Q: The target is a cupin domain protein from the Terrabacteria group, possibly a single domain of it, with this sequence: MLNVRSPEIQQDEGVTVELFASFLSGFGRKVYRVAEGKVFQIPAGRAHAHGNIDLLYPVSGEIWVAYTDAKGQVCKQRLEPGKAYTIPPNVPHQVEIRGGILETLFPTTVYTKTIPMRYLEGGFF

The starting design is an 83-residue minibinder: MSEKEQLREIIRIIKRAAREMLDEAKDEREKKEIRRALALLPKLERQLESAKDDKDLEKIAESLARVLAQMYKIYKREEKRKQ

Backbone model:
């Protein structure tokens, strides 16, 4: 692992988010640690869409993804720990962690270049 | 930026990350898996440049997503081994 730096850490009431901004060249990594009994949404209260590919890697706990299918219907899927999932570009989605650990991987240079993040009016949960 | 341009940039970034993983790999089996992932990217680039509609772009995005998922699986296996 080249040039591993200490993560930027955010903590709030049983939720810890570690951001590794230079995980791989061109990629960032976030680790979400949500205490049992807490529910954390990504984004909070709203779904979003963006031009990046998001990789989701559940490590433990109860983690759900909700997204819009090709027909515009909201689908919800529980993620199996130890499996990698990806969200294609421009698919509206929201993640909900009901206690557990989620790792995410995302391209940073694509994310920071003119690809806007769009927030929907409401959440999918 | 158009979806085609977004995918082109994503392919470029995945290629760079995969080469970096290959340079760091110590195990020949791991190197072989990374090389296999890298070998898929030129085909996806050709498919992207000849893409005709949104369905073509969706298939390419799905394939890129699978390549990325495989790369992270390799990384997680290696991370576990070092602990």
């Amino acid at each position: 692992m080249l040039n591993v730096r200490s993560p930027e850490i955010q903590q709030d009431e049983g939720v810890t988010v570690e951001l590794f901004a230079s995980f791989l060249s061109g990629f960032g990594r976030k680790v979400y640690r949500v205490a049992e009994g807490k529910v954390f949404q990504i984004p909070a209260g709203r779904a979003h869409a963006h031009g990046n590919i998001d990789l989701l890697y559940p490590v433990s706990g109860e983690i759900w993804v909700a997204y819009t299918d090709a027909k515009g219907q909201v689908c919800k899927q529980r993620l199996e720990p130890g499996k990698a999932y990806t969200i294609p570009p421009n698919v509206p989605h929201q993640v909900e962690i009901r206690g557990g650990i989620l790792e995410t991987l995302f391209p940073t240079t694509v994310y920071t270049k003119t690809i806007p993040m769009r927030y929907l009016e409401g959440g999918f949960f | 930026m158009s979806e085609k341009e977004q995918l082109r940039e994503i392919i470029r970034i995945i290629k760079r990350a995969a080469r970096e993983m290959l340079d760091e790999a110590k195990d020949e089996r791991e190197k072989k898996e990374i090389r296999r992932a890298l070998a898929l990217l030129p085909k996806l680039e050709r498919q992207l440049e000849s893409a005709k509609d949104d369905k073509d772009l969706e298939k390419i995005a799905e394939s890129l997503a699978r390549v990325l998922a495989q790369m992270y699986k390799i990384y997680k296996r290696e991370e576990k081994r070092k602990q």

How does it sit on the target?

A: It binds through helices 1 and 3 in the model. On helix 1, the binder's I13, I14 and A17 gather around the target's F27, while R16 and E20 hydrogen-bond to the target's S25. Helix 3 lies across target strands, with A65 against T86, L68 against F27 and L55, and Y72 reaching R29 and E103. All structures and binding effects here are computed estimates, with no experiment behind them. Edits are to the binder, and each is compared with the best design so far, called the reference.

Q: In the first round, is A65->M predicted to compromise binding relative to the starting design?

A: Yes, it compromises it. The binder's A65, on helix 3, rests against the target's strand residue T86. With methionine there, the model cannot place the binder reliably. The longer side chain may need more room than the site offers.

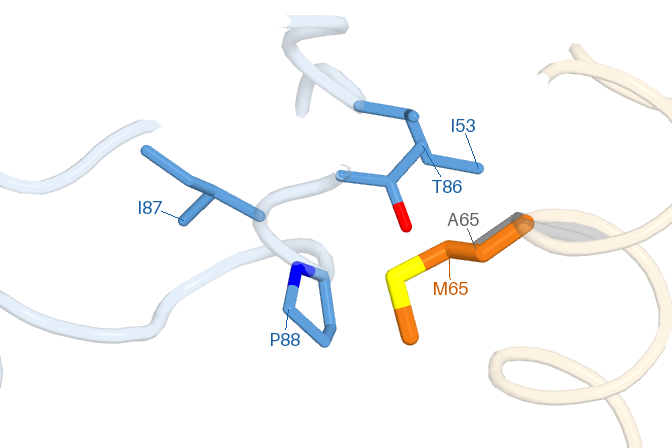
A65->M, overlaid on the earlier pose near target I53, T86 and P88, with the old side chain gray, the new one orange and target residues blue. Each close-up shows one of several predicted models, with close polar atoms joined by dashes; a bond that most other predictions lack is treated as absent in the text.

Q: Should E9->S be considered a gain-of-binding variant?

A: No, predicted binding is neutral. On helix 1, E9 only grazes the target's T109. Serine touches the target's Y111 instead, and the binder's L68 picks up target L105, to no net effect. The glutamate's charge seems dispensable, and the starting design remains the reference.

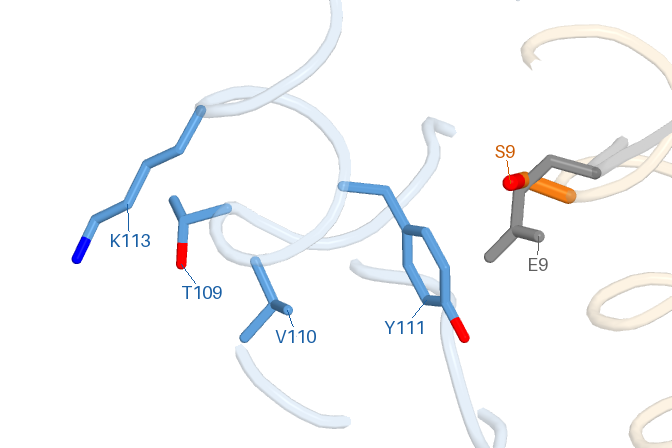
E9->S beside target T109, V110 and Y111.

Q: Does L68->A sacrifice binding strength?

A: Yes, modeled strength is sacrificed. L68 extends from helix 3 to the target's hydrophobic F27 and L55, and the alanine variant has no dependable pose. A methyl group probably leaves that space underfilled.

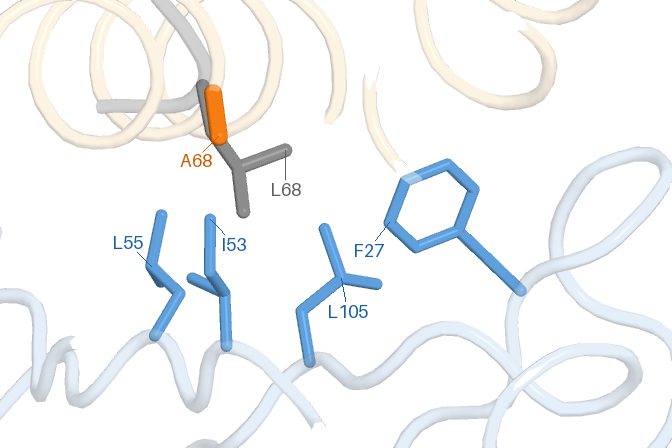
L68->A, overlaid on the earlier pose near target F27, I53 and L55.

Q: True or false: the L68->E variant is predicted to bind less tightly than the reference.

A: True, and by a large margin. Again no trustworthy pose emerges. Glutamate restores bulk but would bring a charge against the target's F27 and L55, where shedding its water is costly. The two edits suggest that position 68 needs both size and hydrophobicity.

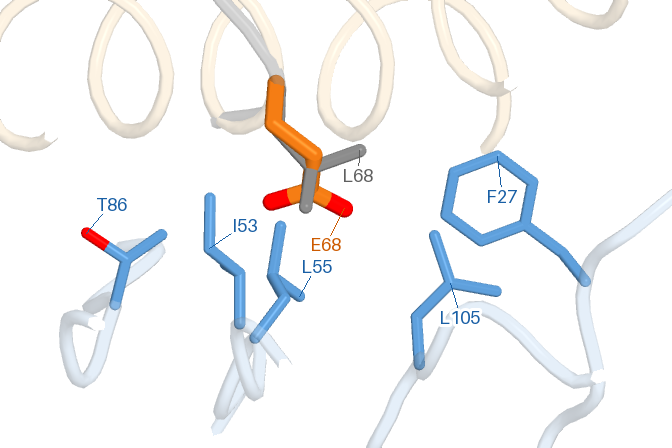
L68->E, overlaid on the earlier pose near target F27, L55 and L105.

Q: Does A65->D compromise binding?

A: Yes, severely in the prediction, and the binder's placement becomes uncertain. Aspartate would put a carboxylate where alanine's methyl meets the target's T86. Crowding and a partly buried charge could both contribute.

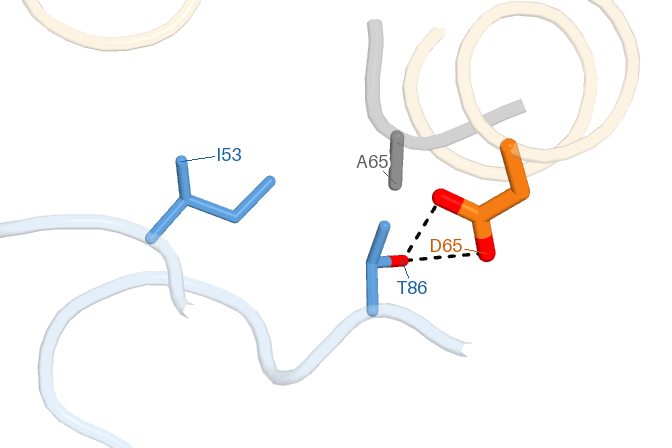
A65->D next to target I53 and T86.

Q: Should A65->L count as a gain of binding?

A: No, it is predicted to lose binding. Leucine keeps the contact with target T86 and adds I53, while the binder's M1 reaches target K113. Those additions don't explain a loss. Since methionine, aspartate and leucine all fall short of alanine, the likeliest reading is that helix 3 needs a small residue here to seat properly.

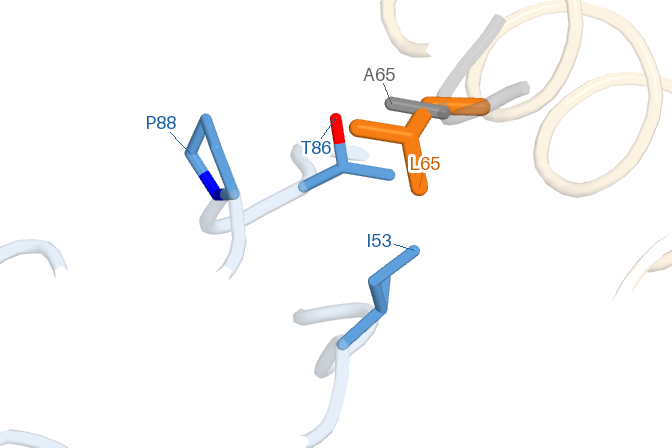
A65->L near target I53, T86 and P88.

Q: Does I13->W sacrifice binding strength?

A: No, predicted strength is preserved. On helix 1, I13 lies against the target's G26 and F27. Tryptophan keeps only F27, and the binder's L68 loses its own contact with that ring. The larger side chain may make up for what it displaces, but it brings no advantage and is not kept.

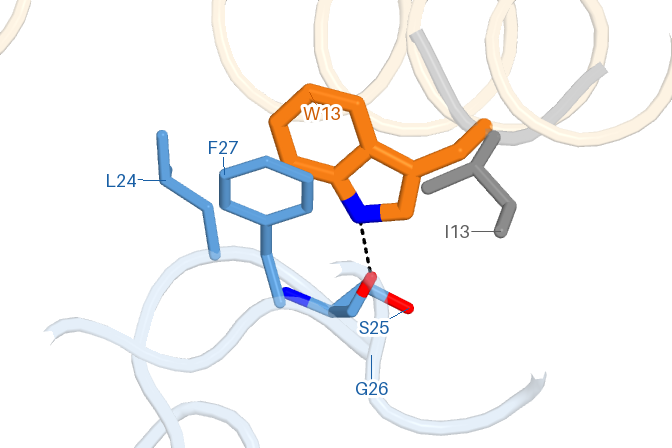
I13->W, with the old binder overlaid on the new pose, near target S25, G26 and F27.

Q: True or false: the Y72->Q variant binds less tightly than the reference.

A: True, far less tightly in the model. The ring of Y72, on helix 3, nestles among the target's F23, L55, Y57 and L105, and its hydroxyl hydrogen-bonds to R29 and E103. The glutamine variant finds no reliable pose. Glutamine can hydrogen-bond, but presumably lacks the reach and broad aromatic face to do both jobs.

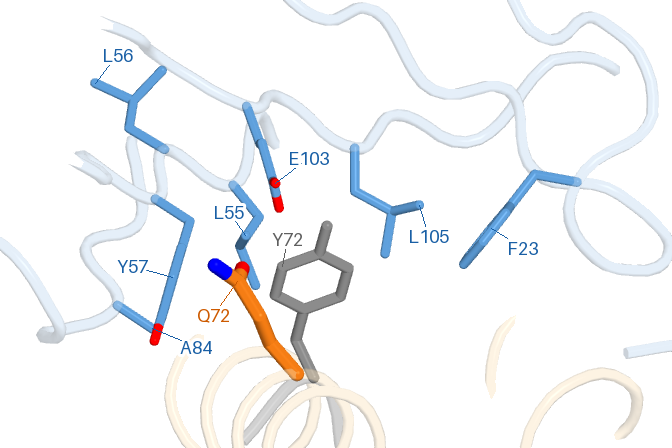
Y72->Q, overlaid on the earlier pose among target F23, L55, Y57, E103 and L105.

Q: Do Q6->F and E9->D together compromise binding?

A: Yes, they are predicted to. Both lie early in helix 1. Position 6 trades the target's I115 for the loop residues G51 and N52, and position 9 moves from a faint touch of T109 to contact with Y111. The binder's I10 shifts from target I53 to P107, and its E20 loses a hydrogen bond to the S25 backbone. Helix 1 may be sitting less well, though neither edit can be singled out.

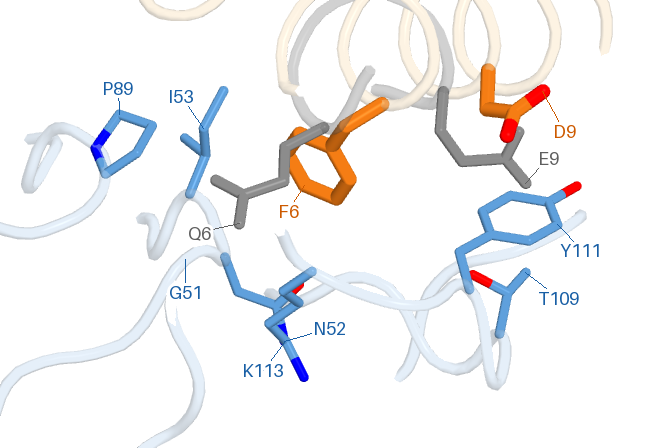
Q6->F and E9->D near target G51, N52, T109 and Y111.

Q: Should A61->N be considered a gain-of-binding variant?

A: Yes, it gains predicted binding and becomes the reference. This helix 3 position moves from the target's P89 to the neighboring P88. Elsewhere, the binder's Q6, L68 and Y75 gain contacts with target G51, I53 and R29, respectively, while Y72 loses F23. The asparagine shows no hydrogen bond to the target, so the benefit may come from a small reseating of the binder.

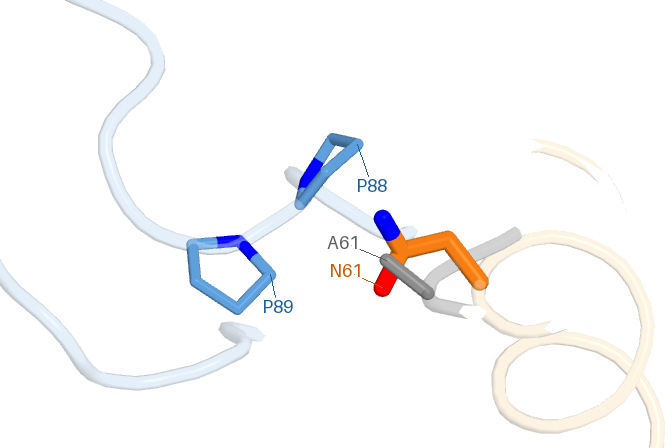
A61->N beside target P88 and P89.

Q: Does E9->L sacrifice binding strength against this reference?

A: No, modeled strength is preserved. E9 now just brushes the target's V110, whereas leucine leans on Y111 and forms a backbone hydrogen bond with it. As with serine, reaching Y111 earns nothing overall, so this looks like a tolerant edge position. The reference keeps E9.

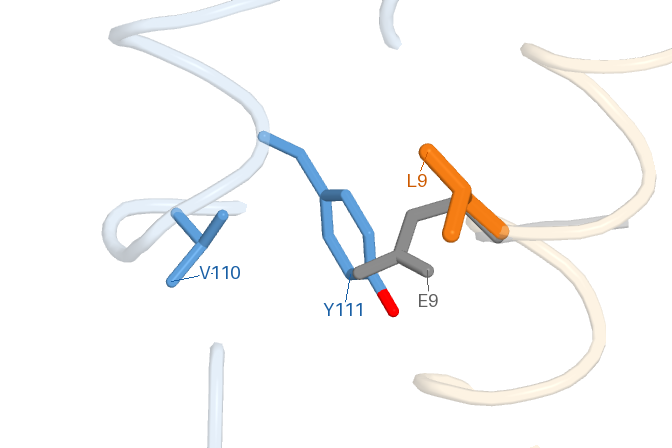
E9->L beside target V110 and Y111.

Q: True or false: the variant with both I13->K and E24->K binds less tightly than the reference.

A: False; it is predicted to bind far more tightly, and both helix 1 edits carry forward. I13 touches the target's G26, F27 and P107, while lysine retains only F27, plausibly through its hydrocarbon stem. Position 24 gives up target L2 and only skims N3. The binder's E20 gains target L24 and loses a hydrogen bond to S25.

These contacts don't account for so large a gain. The pair makes the binder more positive, which might matter, but no salt bridge appears and neither edit can be credited alone.

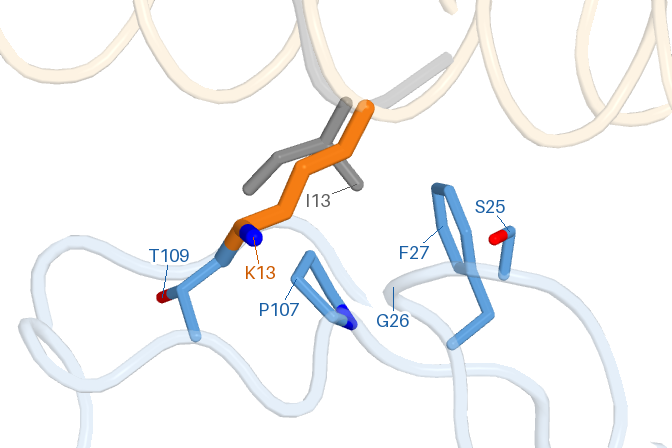
I13->K near target G26, F27 and P107.

Q: Do Y72->F and Y75->W together compromise binding?

A: Yes, the predicted loss is large. On helix 3, phenylalanine at 72 still meets the target's L55 and Y57 and touches E103, but loses L105 and the hydrogen bonds to R29 and E103. Tryptophan at 75 stays against target F23 and R29, without the tyrosine's hydrogen bond to R29. The binder's K76 also loses target Y57. Both rings remain in contact, which points to the missing hydroxyls, although the two edits cannot be separated.

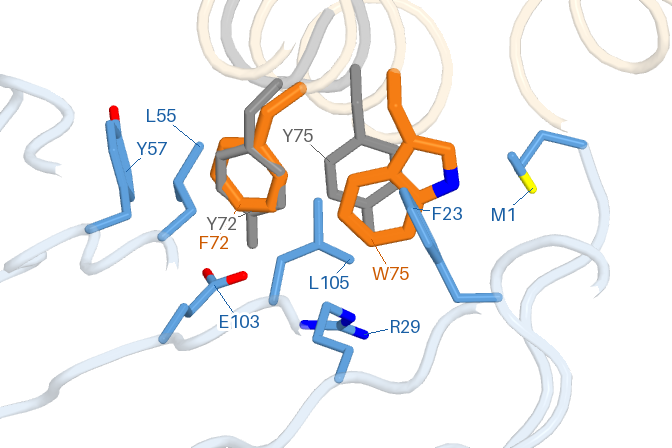
Y72->F and Y75->W among target F23, R29, L55, Y57 and E103.

Q: Should K73->Y be considered a gain-of-binding variant?

A: Yes, it gains binding in the model and becomes the reference. K73, on helix 3, has no consistent contact with the target. Tyrosine lies against the target's Y57, K83 and A84 and hydrogen-bonds to the A84 backbone. It seems to widen the interface, with a ring to cover the strand surface and a polar group to engage its backbone.

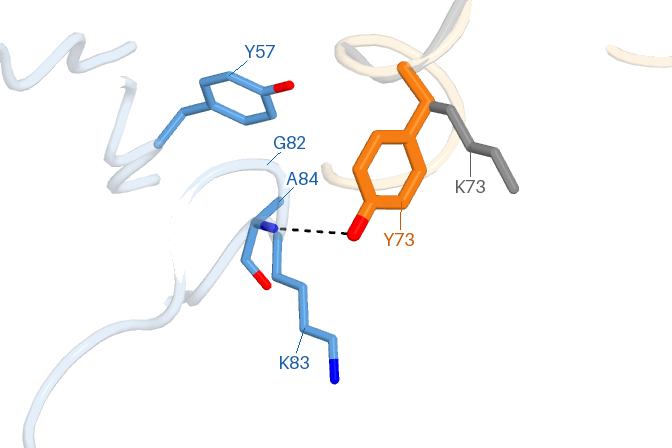
K73->Y near target Y57, K83 and A84.

Q: Does E78->A sacrifice binding strength?

A: No, predicted strength is preserved, and the reference is unchanged. Neither residue makes lasting contact with the target from this spot late in helix 3. The binder's neighboring E79 loses its salt bridge to target R29, which suggests that this pairing contributes little.

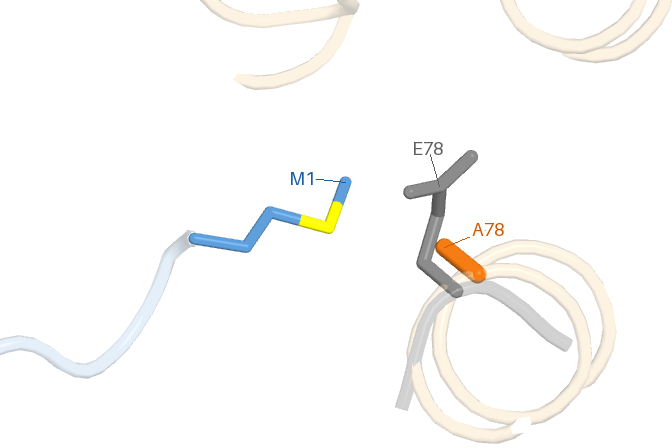
E78->A with target M1.

Q: True or false: the E78->F variant binds less tightly than the reference.

A: True, it is predicted to bind less tightly. Phenylalanine finds no steady partner on the target either. The binder's K13 gains target G26 and its I10 loses N52, but these distant shifts offer no clear explanation. Because alanine is tolerated, the added ring is a likelier cause than the lost charge.

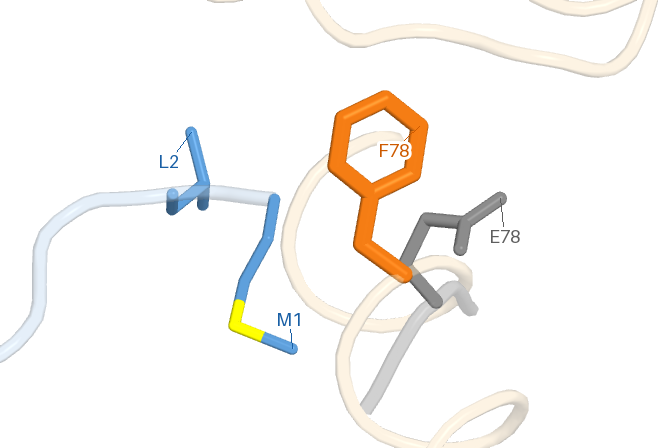
E78->F with target M1 and L2.

Q: Does I14->L compromise binding?

A: No, it matches the reference in the prediction and is not adopted. Both side chains reach from helix 1 to the target's F27, though the binder's I10 loses target N52. The ring appears to accept either shape of hydrophobic partner.

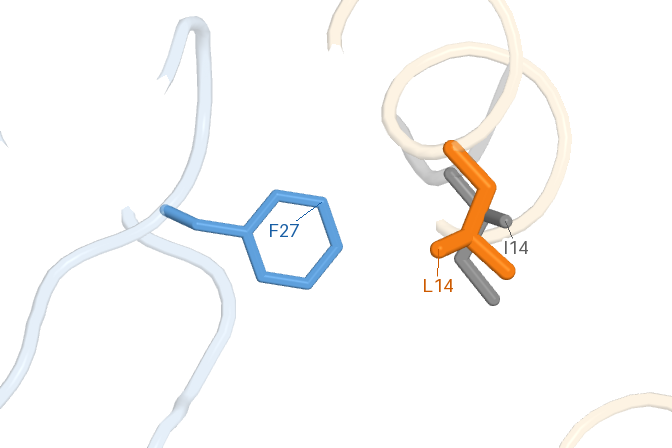
I14->L beside target F27.

Q: Which design is best overall?

A: The one carrying A61->N, I13->K, E24->K and K73->Y. It is predicted to bind far better than the start, with a confidently modeled interface. Its sequence is: MSEKEQLREIIRKIKRAAREMLDKAKDEREKKEIRRALALLPKLERQLESAKDDKDLEKINESLARVLAQMYYIYKREEKRKQ

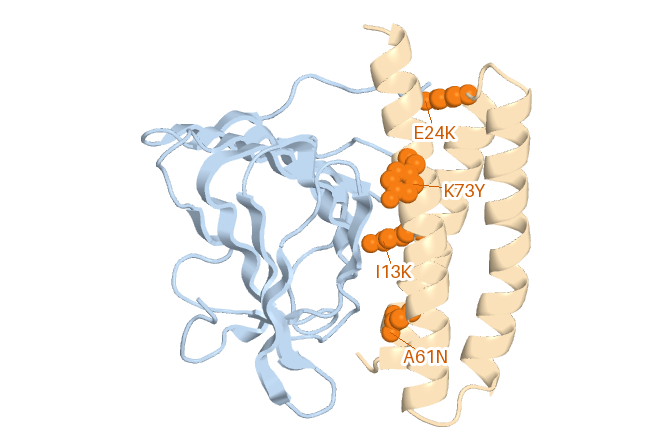
The final complex, with the target pale blue, the binder pale orange and the side chains that differ from the start as orange spheres.

Q: What does this target want from a binder?

A: The predictions favor a hydrophobic center with aromatic, hydrogen-bonding residues beside it. On helix 3, they favor leucine at 68 against the target's F27 and I53, and a small alanine at 65 against T86. Tyrosine suits 72, covering target L55, Y57 and L105 while bonding to R29 and E103. It also suits 73, at the target's A84 backbone, and probably 75, at R29. Asparagine is preferred to alanine at 61, beside target P88.

On helix 1, isoleucine or leucine serves at 14 against target F27, and lysines at 13 and 24 are favored as a pair. Position 9 accepts serine or leucine without benefit.

The predictions argue against enlarging 65, shrinking 68, placing an acid at either, or swapping the ring at 72 for glutamine. They also disfavor phenylalanine at 78 and the combinations of F72 with W75 and F6 with D9.